Nanobody mutations against a Bradyrhizobium adenosylmethionine decarboxylase

The target is adenosylmethionine decarboxylase from Bradyrhizobium.

Target sequence: MTIDNEKEAPPALSSGATHMLIELWGAKNLDDPAIAEDAIRKAISAARATLLHLHVHKFCPGHGVSAIALLAESHITLHTWPERSYAAADVFVCGNSDPASAVPVLVEAFQPEQSDVRSFRRGVSIEPTR

Starting nanobody, numbered sequentially like the target: DVQLVESGGGLVQAGGSLRLSCAASGFTGTTIYMYWGRQAPGKGREWVSGINGKDGHTAYASSVKGRFTISRDNAKNTLYLQMNNLKPEDTALYYCVKDVEDPLGNEYESRVIAYWGQGTQVTVSS

A model of the two together, with the target as the first chain:
């Protein structure tokens, strides 16, 4: 996928980036690509991120969805396993985007019995303490 | 000791208004997000509106935008949802959720823990 007609520089990595890894156990709505697409688009909007390209792939019935959203700020991905009632998602954004706002959108869309969210700082310089 | 307690639900006629409150107590971690969800009888959960814990930016589901307003009072540790022009399809159990960054994390990795209230019922009669 190519960048749109205005080839602007991506947001700077001045304050680092946040990468949230999301585990959704006992989840629902995992075999419907329309629900996955809607959830990802809403999560992008909630994070105040800019969508460059979204691809949603539906596997055989009962075998879920794999989706990748390429953002100016990095990405959101989702992969579902309806046969295990499990989905894995990640939200990786830099700049002034808000990944914390994207997580509830995904959680409510898939209605897990249990979720586990880990947050990682990326691209942070090691600064000597003096 | 951690509690989220919703209040303000009830029976209201279509076109009416209600204000929901979610009082938080006992929290020690950093709140990164707070939101309202709802679950109508026999249906799945729906995210309604949220507010970012750091910068206060608000967001709304399209079904409620323009009718509902989320706000917070940090001094009282309370989240609000003002609901105007209520419709029968707004009938649901409304619950609040608080996403908290675990204070035992470090500068590179932390766990985000979601705390859920029990909910308050809103019933809109036609």
């Amino acid at each position: 996928m190519t960048i749109d007609n205005e080839k602007e520089a991506p947001p700077a990595l001045s304050s680092g980036a946040t990468h949230m890894l999301i585990e959704l156990w006992g989840a629902k709505n995992l075999d419907d690509p329309a629900i996955a697409e809607d959830a990802i688009r809403k999560a992008i909007s909630a994070a105040r991120a800019t969508l460059l390209h979204l691809h949603v792939h539906k596997f055989c019935p009962g075998h879920g969805v794999s989706a990748i959203a390429l953002l100016a700020e990095s990405h959101i991905t989702l992969h579902t396993w309806p046969e295990r009632s499990y989905a894995a998602a990640d939200v990786f954004v830099c700049g002034n985007s808000d990944p914390a706002s994207a997580v509830p959108v995904l959680v409510e869309a898939f209605q897990p019995e249990q979720s586990d969210v880990r947050s990682f700082r990326r691209g942070v310089s090691i600064e000597p303490t003096r | 000791d951690v509690q989220l307690v919703e209040s303000g639900g009830g029976l209201v006629q279509a076109g009416g208004s209600l204000r929901l409150s979610c009082a938080a107590s006992g929290f020690t971690g950093t709140t990164i997000y707070m939101y309202w969800g709802r679950q109508a009888p026999g249906k799945g959960r729906e995210w309604v509106s949220g507010i970012n814990g750091k910068d206060g930016h608000t967001a709304y589901a399209s079904s409620v935008k323009g009718r509902f307003t989320i706000s917070r009072d940090n001094a009282k540790n309370t989240l609000y949802l003002q609901m105007n022009n209520l419709k029968p399809e707004d009938t649901a159990l409304y619950y609040c959720v608080k996403d908290v960054e675990d204070p035992l994390g470090n500068e590179y990795e932390s766990r985000v823990i979601a705390y859920w209230g029990q909910g308050t019922q809103v019933t809109v009669s036609s």

No affinities were measured; all structures and outcomes here are computed predictions.

With Asp99 to Glu and Tyr108 to Arg, both in CDR3, the binder was expected to bind less tightly than the starting design. Glu99 reached target Pro104, which Asp99 had only grazed. Arg108 kept the backbone hydrogen bond to target Arg121 and the contact with Val124. Nothing obvious was lost, so the contacts didn't explain the drop.

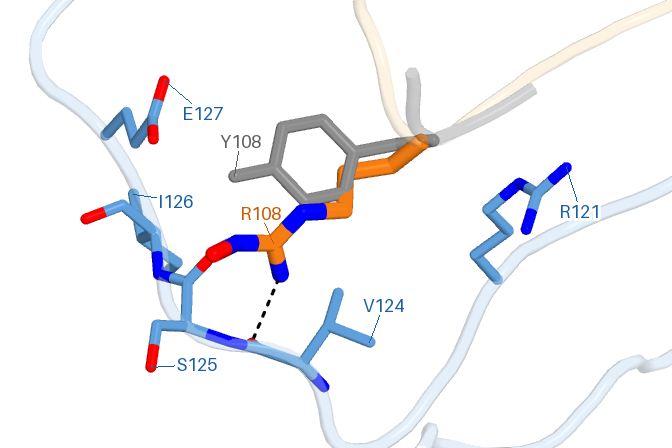
Tyr108 to Arg near target Arg121 and Val124, with the old side chain gray, the new one orange and target residues blue. Each close-up shows one of several predicted models, with close polar atoms joined by dashes; the text follows the consensus of the predictions, so the two can differ.

The mutant with Asn52 to His and His57 to Tyr, in CDR2, came out as probably far looser than the running best. His52 still hydrogen-bonded to target Asp98, and Tyr57 still lay against target Arg48, but binder Tyr33 lost touch with target Ala100. The larger ring at 52 may have nudged neighboring CDR1 out of place.

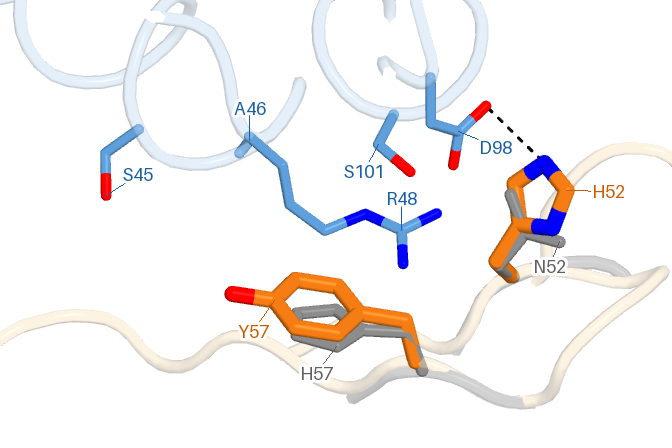
Asn52 to His and His57 to Tyr near target Arg48 and Asp98.

Incorporating Tyr33 to His in CDR1 and Asp99 to Met in CDR3 was predicted to boost affinity, making this the running best. His33 kept the tyrosine's contacts with the target helix at Ala100, Ser101 and Pro104 and added a hydrogen bond to Ser101. Met99 settled against target Val103 and Pro104, a greasy surface that plausibly suited it better than a carboxylate. Either mutation could have supplied the gain.

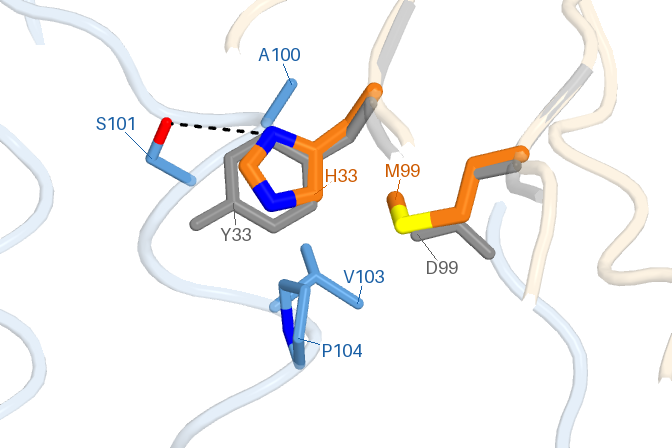
Tyr33 to His and Asp99 to Met beside target Ala100, Ser101, Val103 and Pro104.

Basically, Asn52 to Ser in CDR2 with Val112 to Ile in CDR3 pushed predicted binding upward, and both were carried forward. The smaller Ser52 preserved the hydrogen bond to target Asp98, while binder Lys54 gained one to the backbone of target Ser97. Ile112 stayed backbone-paired with target Val117 and extended its reach to Ser119. Together these apparently outweighed His33 slipping off target Ala100.

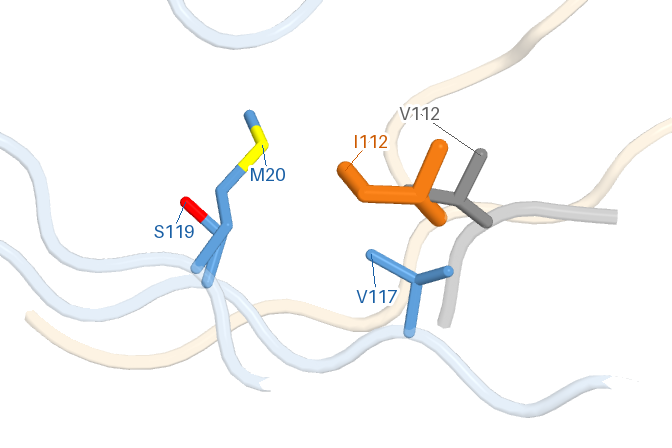
Val112 to Ile near target Met20, Val117 and Ser119.

With Tyr35 to His in CDR1 and Ser110 to Ile in CDR3, the binder was expected to bind less tightly. His35 still met target Pro104 and hydrogen-bonded to Glu108, but no longer rested against that glutamate as tyrosine had. Ile110 kept the backbone bond to target Ser119, leaving the smaller ring at 35 as the likelier cause.

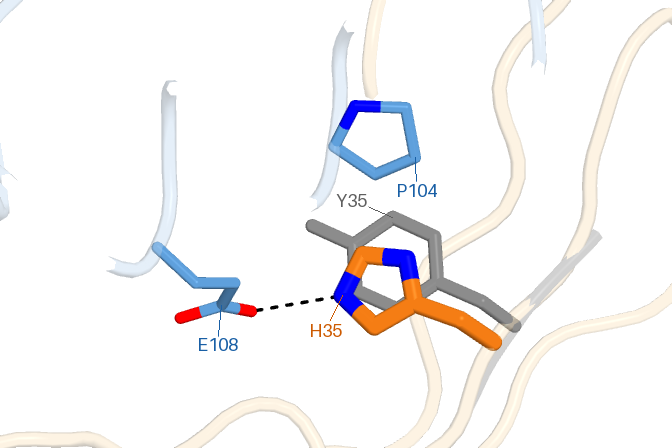
Tyr35 to His beside target Pro104 and Glu108.

Tyr35 to Phe with Arg111 to Tyr in CDR3 was flagged as probably looser than the running best. Phe35 covered target Pro104 and Glu108 but had no hydroxyl to bond with the glutamate. Tyr111 gave up a salt bridge to target Asp116 and hydrogen-bonded to Arg118, where arginine had faced a like charge. Taken with the histidine result, this suggested that position 35 needed both ring and hydroxyl.

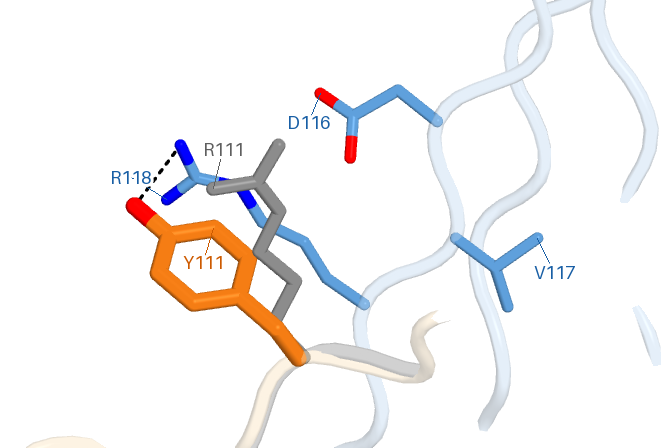
Arg111 to Tyr near target Asp116 and Arg118.

Incorporating Asp55 to Trp and His57 to Thr in CDR2 was predicted to reduce affinity. Trp55 spread over target Arg48, Asn96 and Asp98 and bonded to the Asn96 backbone, while binder Tyr108 and Ile112 picked up target Ile126 and Met20, respectively. However, Asp55's salt bridge to Arg48 was gone, and Thr57 hardly reached that arginine. Extra bulk seemed a poor substitute on this polar patch.

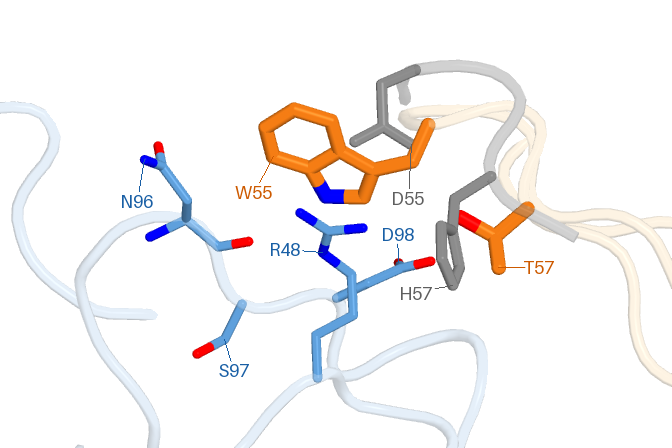
Asp55 to Trp and His57 to Thr near target Arg48, Asn96 and Asp98.

Arg111 to Ser with Ile112 to Arg, both in CDR3, pushed predicted binding sharply downward. The complex could not be modelled reliably, so the new contacts were unknown. The old residues had lain along the target strand from Asp116 to Ser119, and a charged arginine plausibly fitted badly where isoleucine had covered Val117.

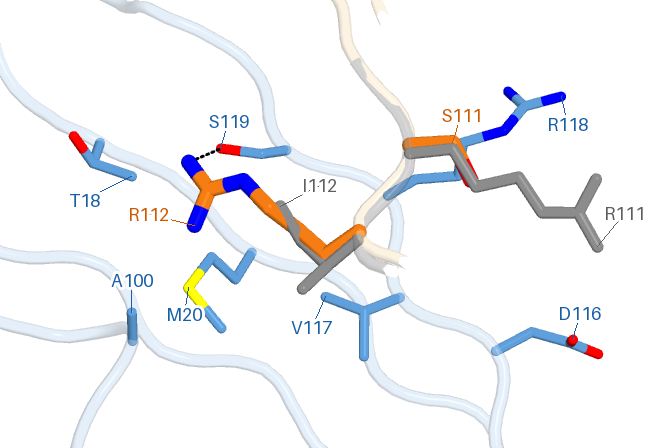
Arg111 to Ser and Ile112 to Arg near target Met20, Asp116, Val117 and Arg118.

With Ile32 to Tyr in CDR1 and Arg111 to Lys, the binder was expected to bind much less tightly. Tyr32 kept target Ala100 and added Met20. Lys111 lost the salt bridge to target Asp116 yet still put a positive charge beside Arg118. That uncompensated charge or crowding by Tyr32 could have hurt, though the contacts didn't clearly account for so large a drop.

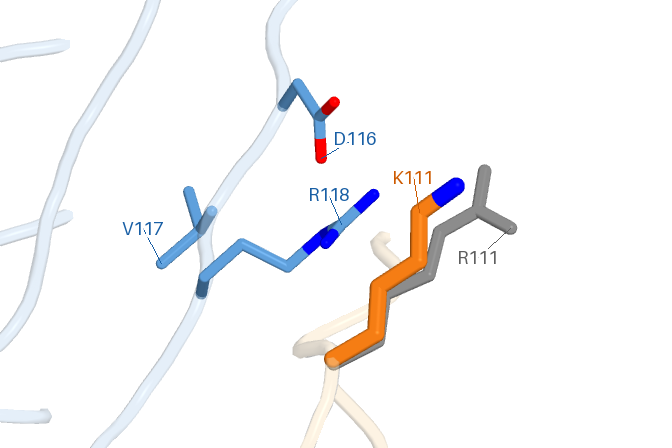
Arg111 to Lys near target Asp116 and Arg118.

The mutant with His33 to Met and Met99 to Ala was probably far looser than the running best, by prediction. Met33 touched only target Pro104, losing the hydrogen bond to Ser101. Ala99 was too short to stay on target Ala100, Val103 and Pro104, which methionine had covered in the running best. Stripping so much from one helix likely explained the fall.

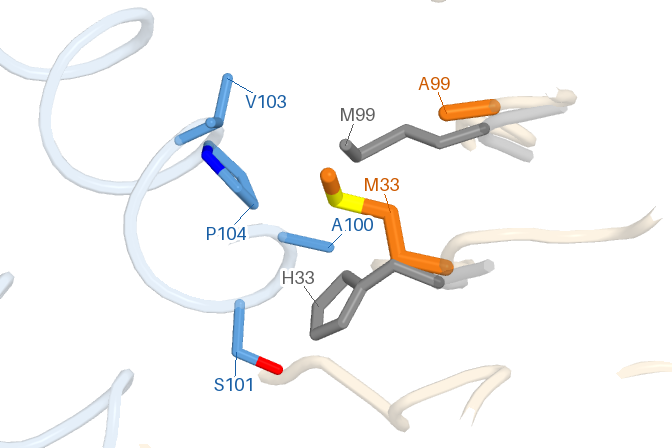
His33 to Met and Met99 to Ala beside target Ala100, Ser101, Val103 and Pro104.

Incorporating His33 to Ser and Tyr108 to Leu was predicted to reduce affinity greatly. Ser33 only brushed target Ala100 and Pro104 and made no bond to Ser101. Leu108 kept its links to target Arg121 and Val124 and added Ile126. The visible loss was at 33, where a small polar group apparently couldn't replace the ring.

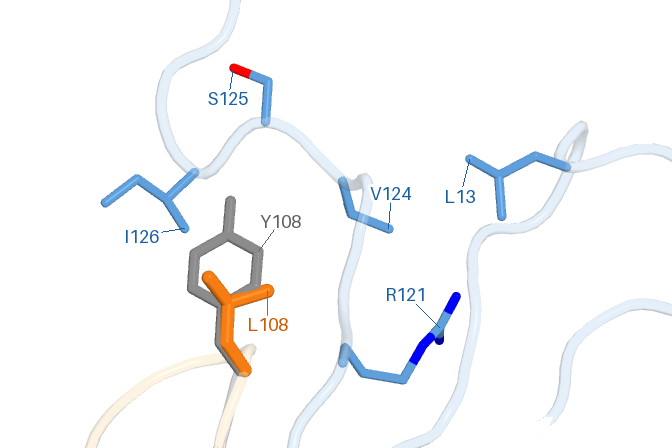
Tyr108 to Leu near target Arg121, Val124 and Ile126.

Basically, Met34 to Asn in CDR1 with Ala114 to Leu in CDR3 pushed predicted binding upward, and this became the running best. Position 34 had no lasting target contact before or after. Leu114 reached target Val107, which alanine had not, and binder framework residue Trp116 joined it there. Covering this hydrophobic spot was the likelier benefit, although an indirect effect of Asn34 couldn't be excluded.

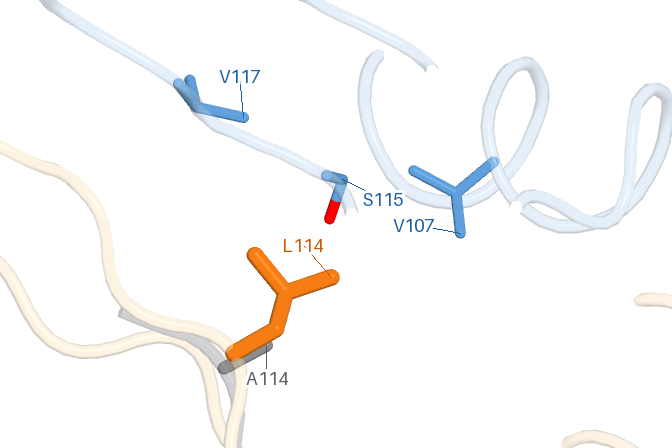
Ala114 to Leu near target Val107, Ser115 and Val117.

With Asp55 to Asn and Ser110 to Lys, the binder was expected to bind about as tightly, so neither was kept. Asn55 lost the salt bridge to target Arg48 but also removed a like charge near Asp98. Lys110 retained the backbone bond to target Ser119. Elsewhere, hydrogen bonds to target Ser97 and Ser101 disappeared, while binder Thr58, Trp47 and His33 gained contacts with target Arg48, Ala46 and Ala100, respectively, perhaps evening things out.

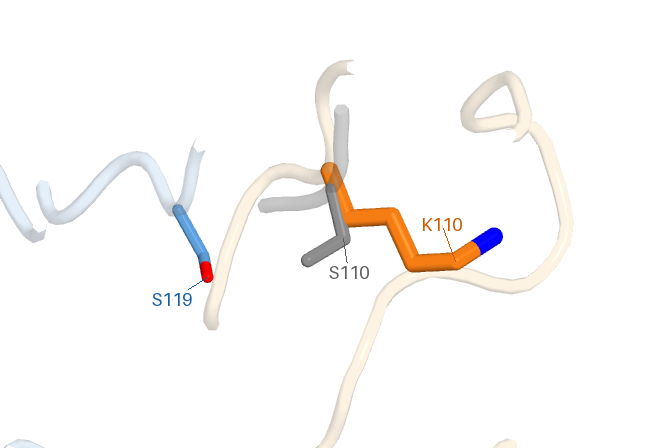
Ser110 to Lys beside target Ser119.

Ser110 to Thr with Leu114 to Met was flagged as probably indistinguishable from the running best, which stayed. Thr110 made the same backbone bond to target Ser119, an interaction that needs no particular side chain. Met114 covered target Val107 as leucine had, suggesting that either sizeable hydrophobic residue would serve.

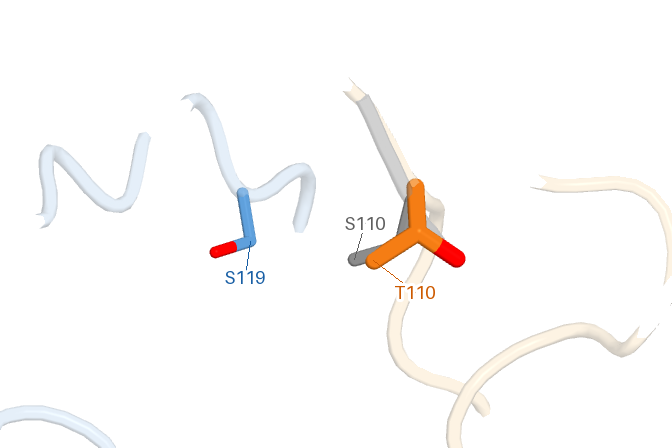
Ser110 to Thr beside target Ser119.

Incorporating Asp55 to Ala and Ile112 to Ser was predicted to reduce affinity. Ala55 lost hold of the target, Arg48 salt bridge included. Ser112 stayed paired with target Val117 but no longer reached Ser119. Hydrogen bonds from binder Arg45, Ser52 and Lys54 to target Gln111, Asp98 and Ser97, respectively, also went, so the shorter side chains seemed to loosen the wider interface.

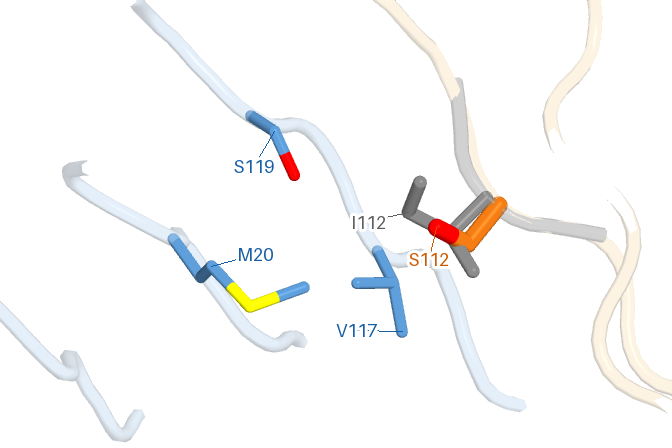
Ile112 to Ser near target Met20, Val117 and Ser119.

Ile32 to Ala with His57 to Asp pushed predicted binding essentially nowhere, and neither was carried forward. Asp57 added a salt bridge to target Arg48, while Ala32 nearly lost target Ala100. In the binder framework, Arg45 lost its bond to target Gln111, Trp47 left Pro104, and Tyr95 no longer rested against Glu108. The new charge pair may simply have offset those losses.

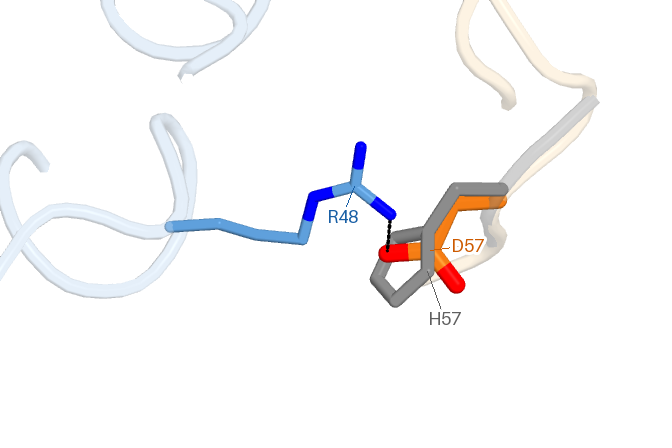
His57 to Asp beside target Arg48.

With His33 to Tyr and Leu114 to Gln, the binder was expected to bind less tightly. The restored tyrosine touched target Ser101 and Pro104 without histidine's hydrogen bond. Gln114 left target Val107 to bond with Ser115, and binder Arg45 and Trp47 came away from target Gln111 and Pro104, respectively. A polar side chain at 114 looked a poor trade, though the change at 33 may have shared the blame.

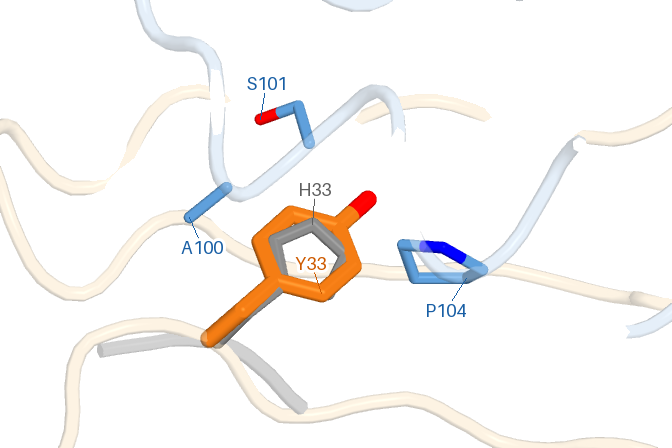
His33 to Tyr beside target Ala100, Ser101 and Pro104.

The mutant with His57 to Tyr and Arg111 to Tyr was flagged as probably indistinguishable from the running best, which stayed. The tyrosines lay against target Arg48 and Arg118, respectively, as the old residues had. Arg111 already lacked its salt bridge to target Asp116 in this running best, so it had little to lose. The result also hinted that His52 and Phe35 had driven the earlier drops involving these tyrosines, although the background had changed.

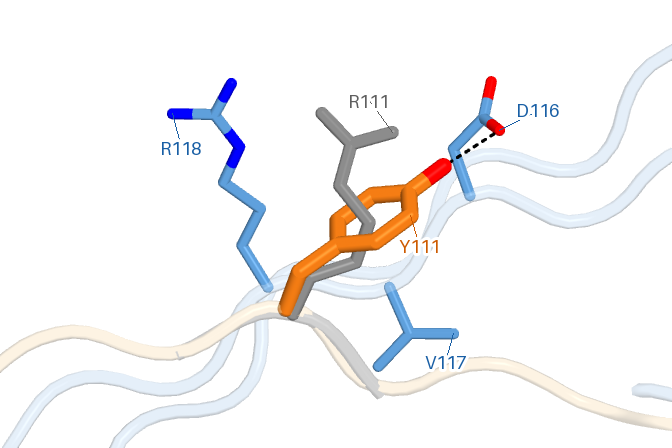
Arg111 to Tyr near target Asp116 and Arg118.

The best design overall carried Tyr33 to His, Met34 to Asn, Asn52 to Ser, Asp99 to Met, Val112 to Ile and Ala114 to Leu. It was predicted to bind far more tightly than the start, with a confidently modelled interface.

Final sequence: DVQLVESGGGLVQAGGSLRLSCAASGFTGTTIHNYWGRQAPGKGREWVSGISGKDGHTAYASSVKGRFTISRDNAKNTLYLQMNNLKPEDTALYYCVKMVEDPLGNEYESRIILYWGQGTQVTVSS

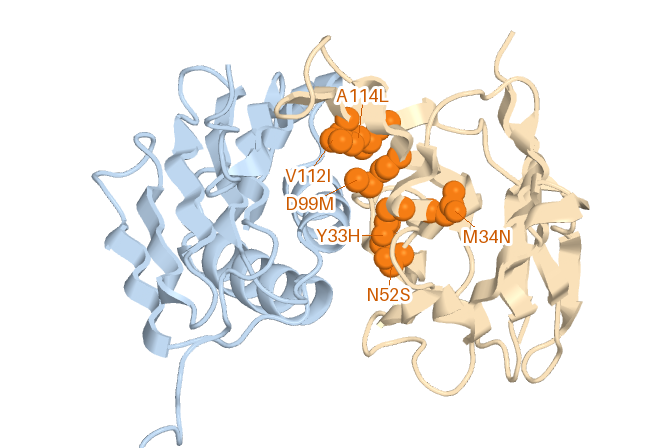
The final complex, with the target pale blue, the binder pale orange and side chains that differ from the start as orange spheres.

Mutations came in pairs, so preferences at single positions remain inferences. On the target helix from Ala100 to Glu108, the predictions favored binder His33 bonding to Ser101, Met99 covering Val103 and Pro104, and Leu or Met at 114 against Val107. They favored keeping Tyr35, which surrounded target Glu108 together with binder Arg45, Trp47, Tyr95 and Trp116.

Along the target strand from Val117 to Arg121, they favored backbone pairing through binder positions 108, 110 and 112, with hydrophobic Ile at 112 and tolerance for Ser, Thr or Lys at 110. In CDR2, they favored a small hydrogen-bonding residue at 52 for target Asp98, and Asp or Asn at 55. They argued against shrinking 33, 35, 99 or 112, putting polar or charged side chains at 112 or 114, and adding bulk at 32, 52 or 55.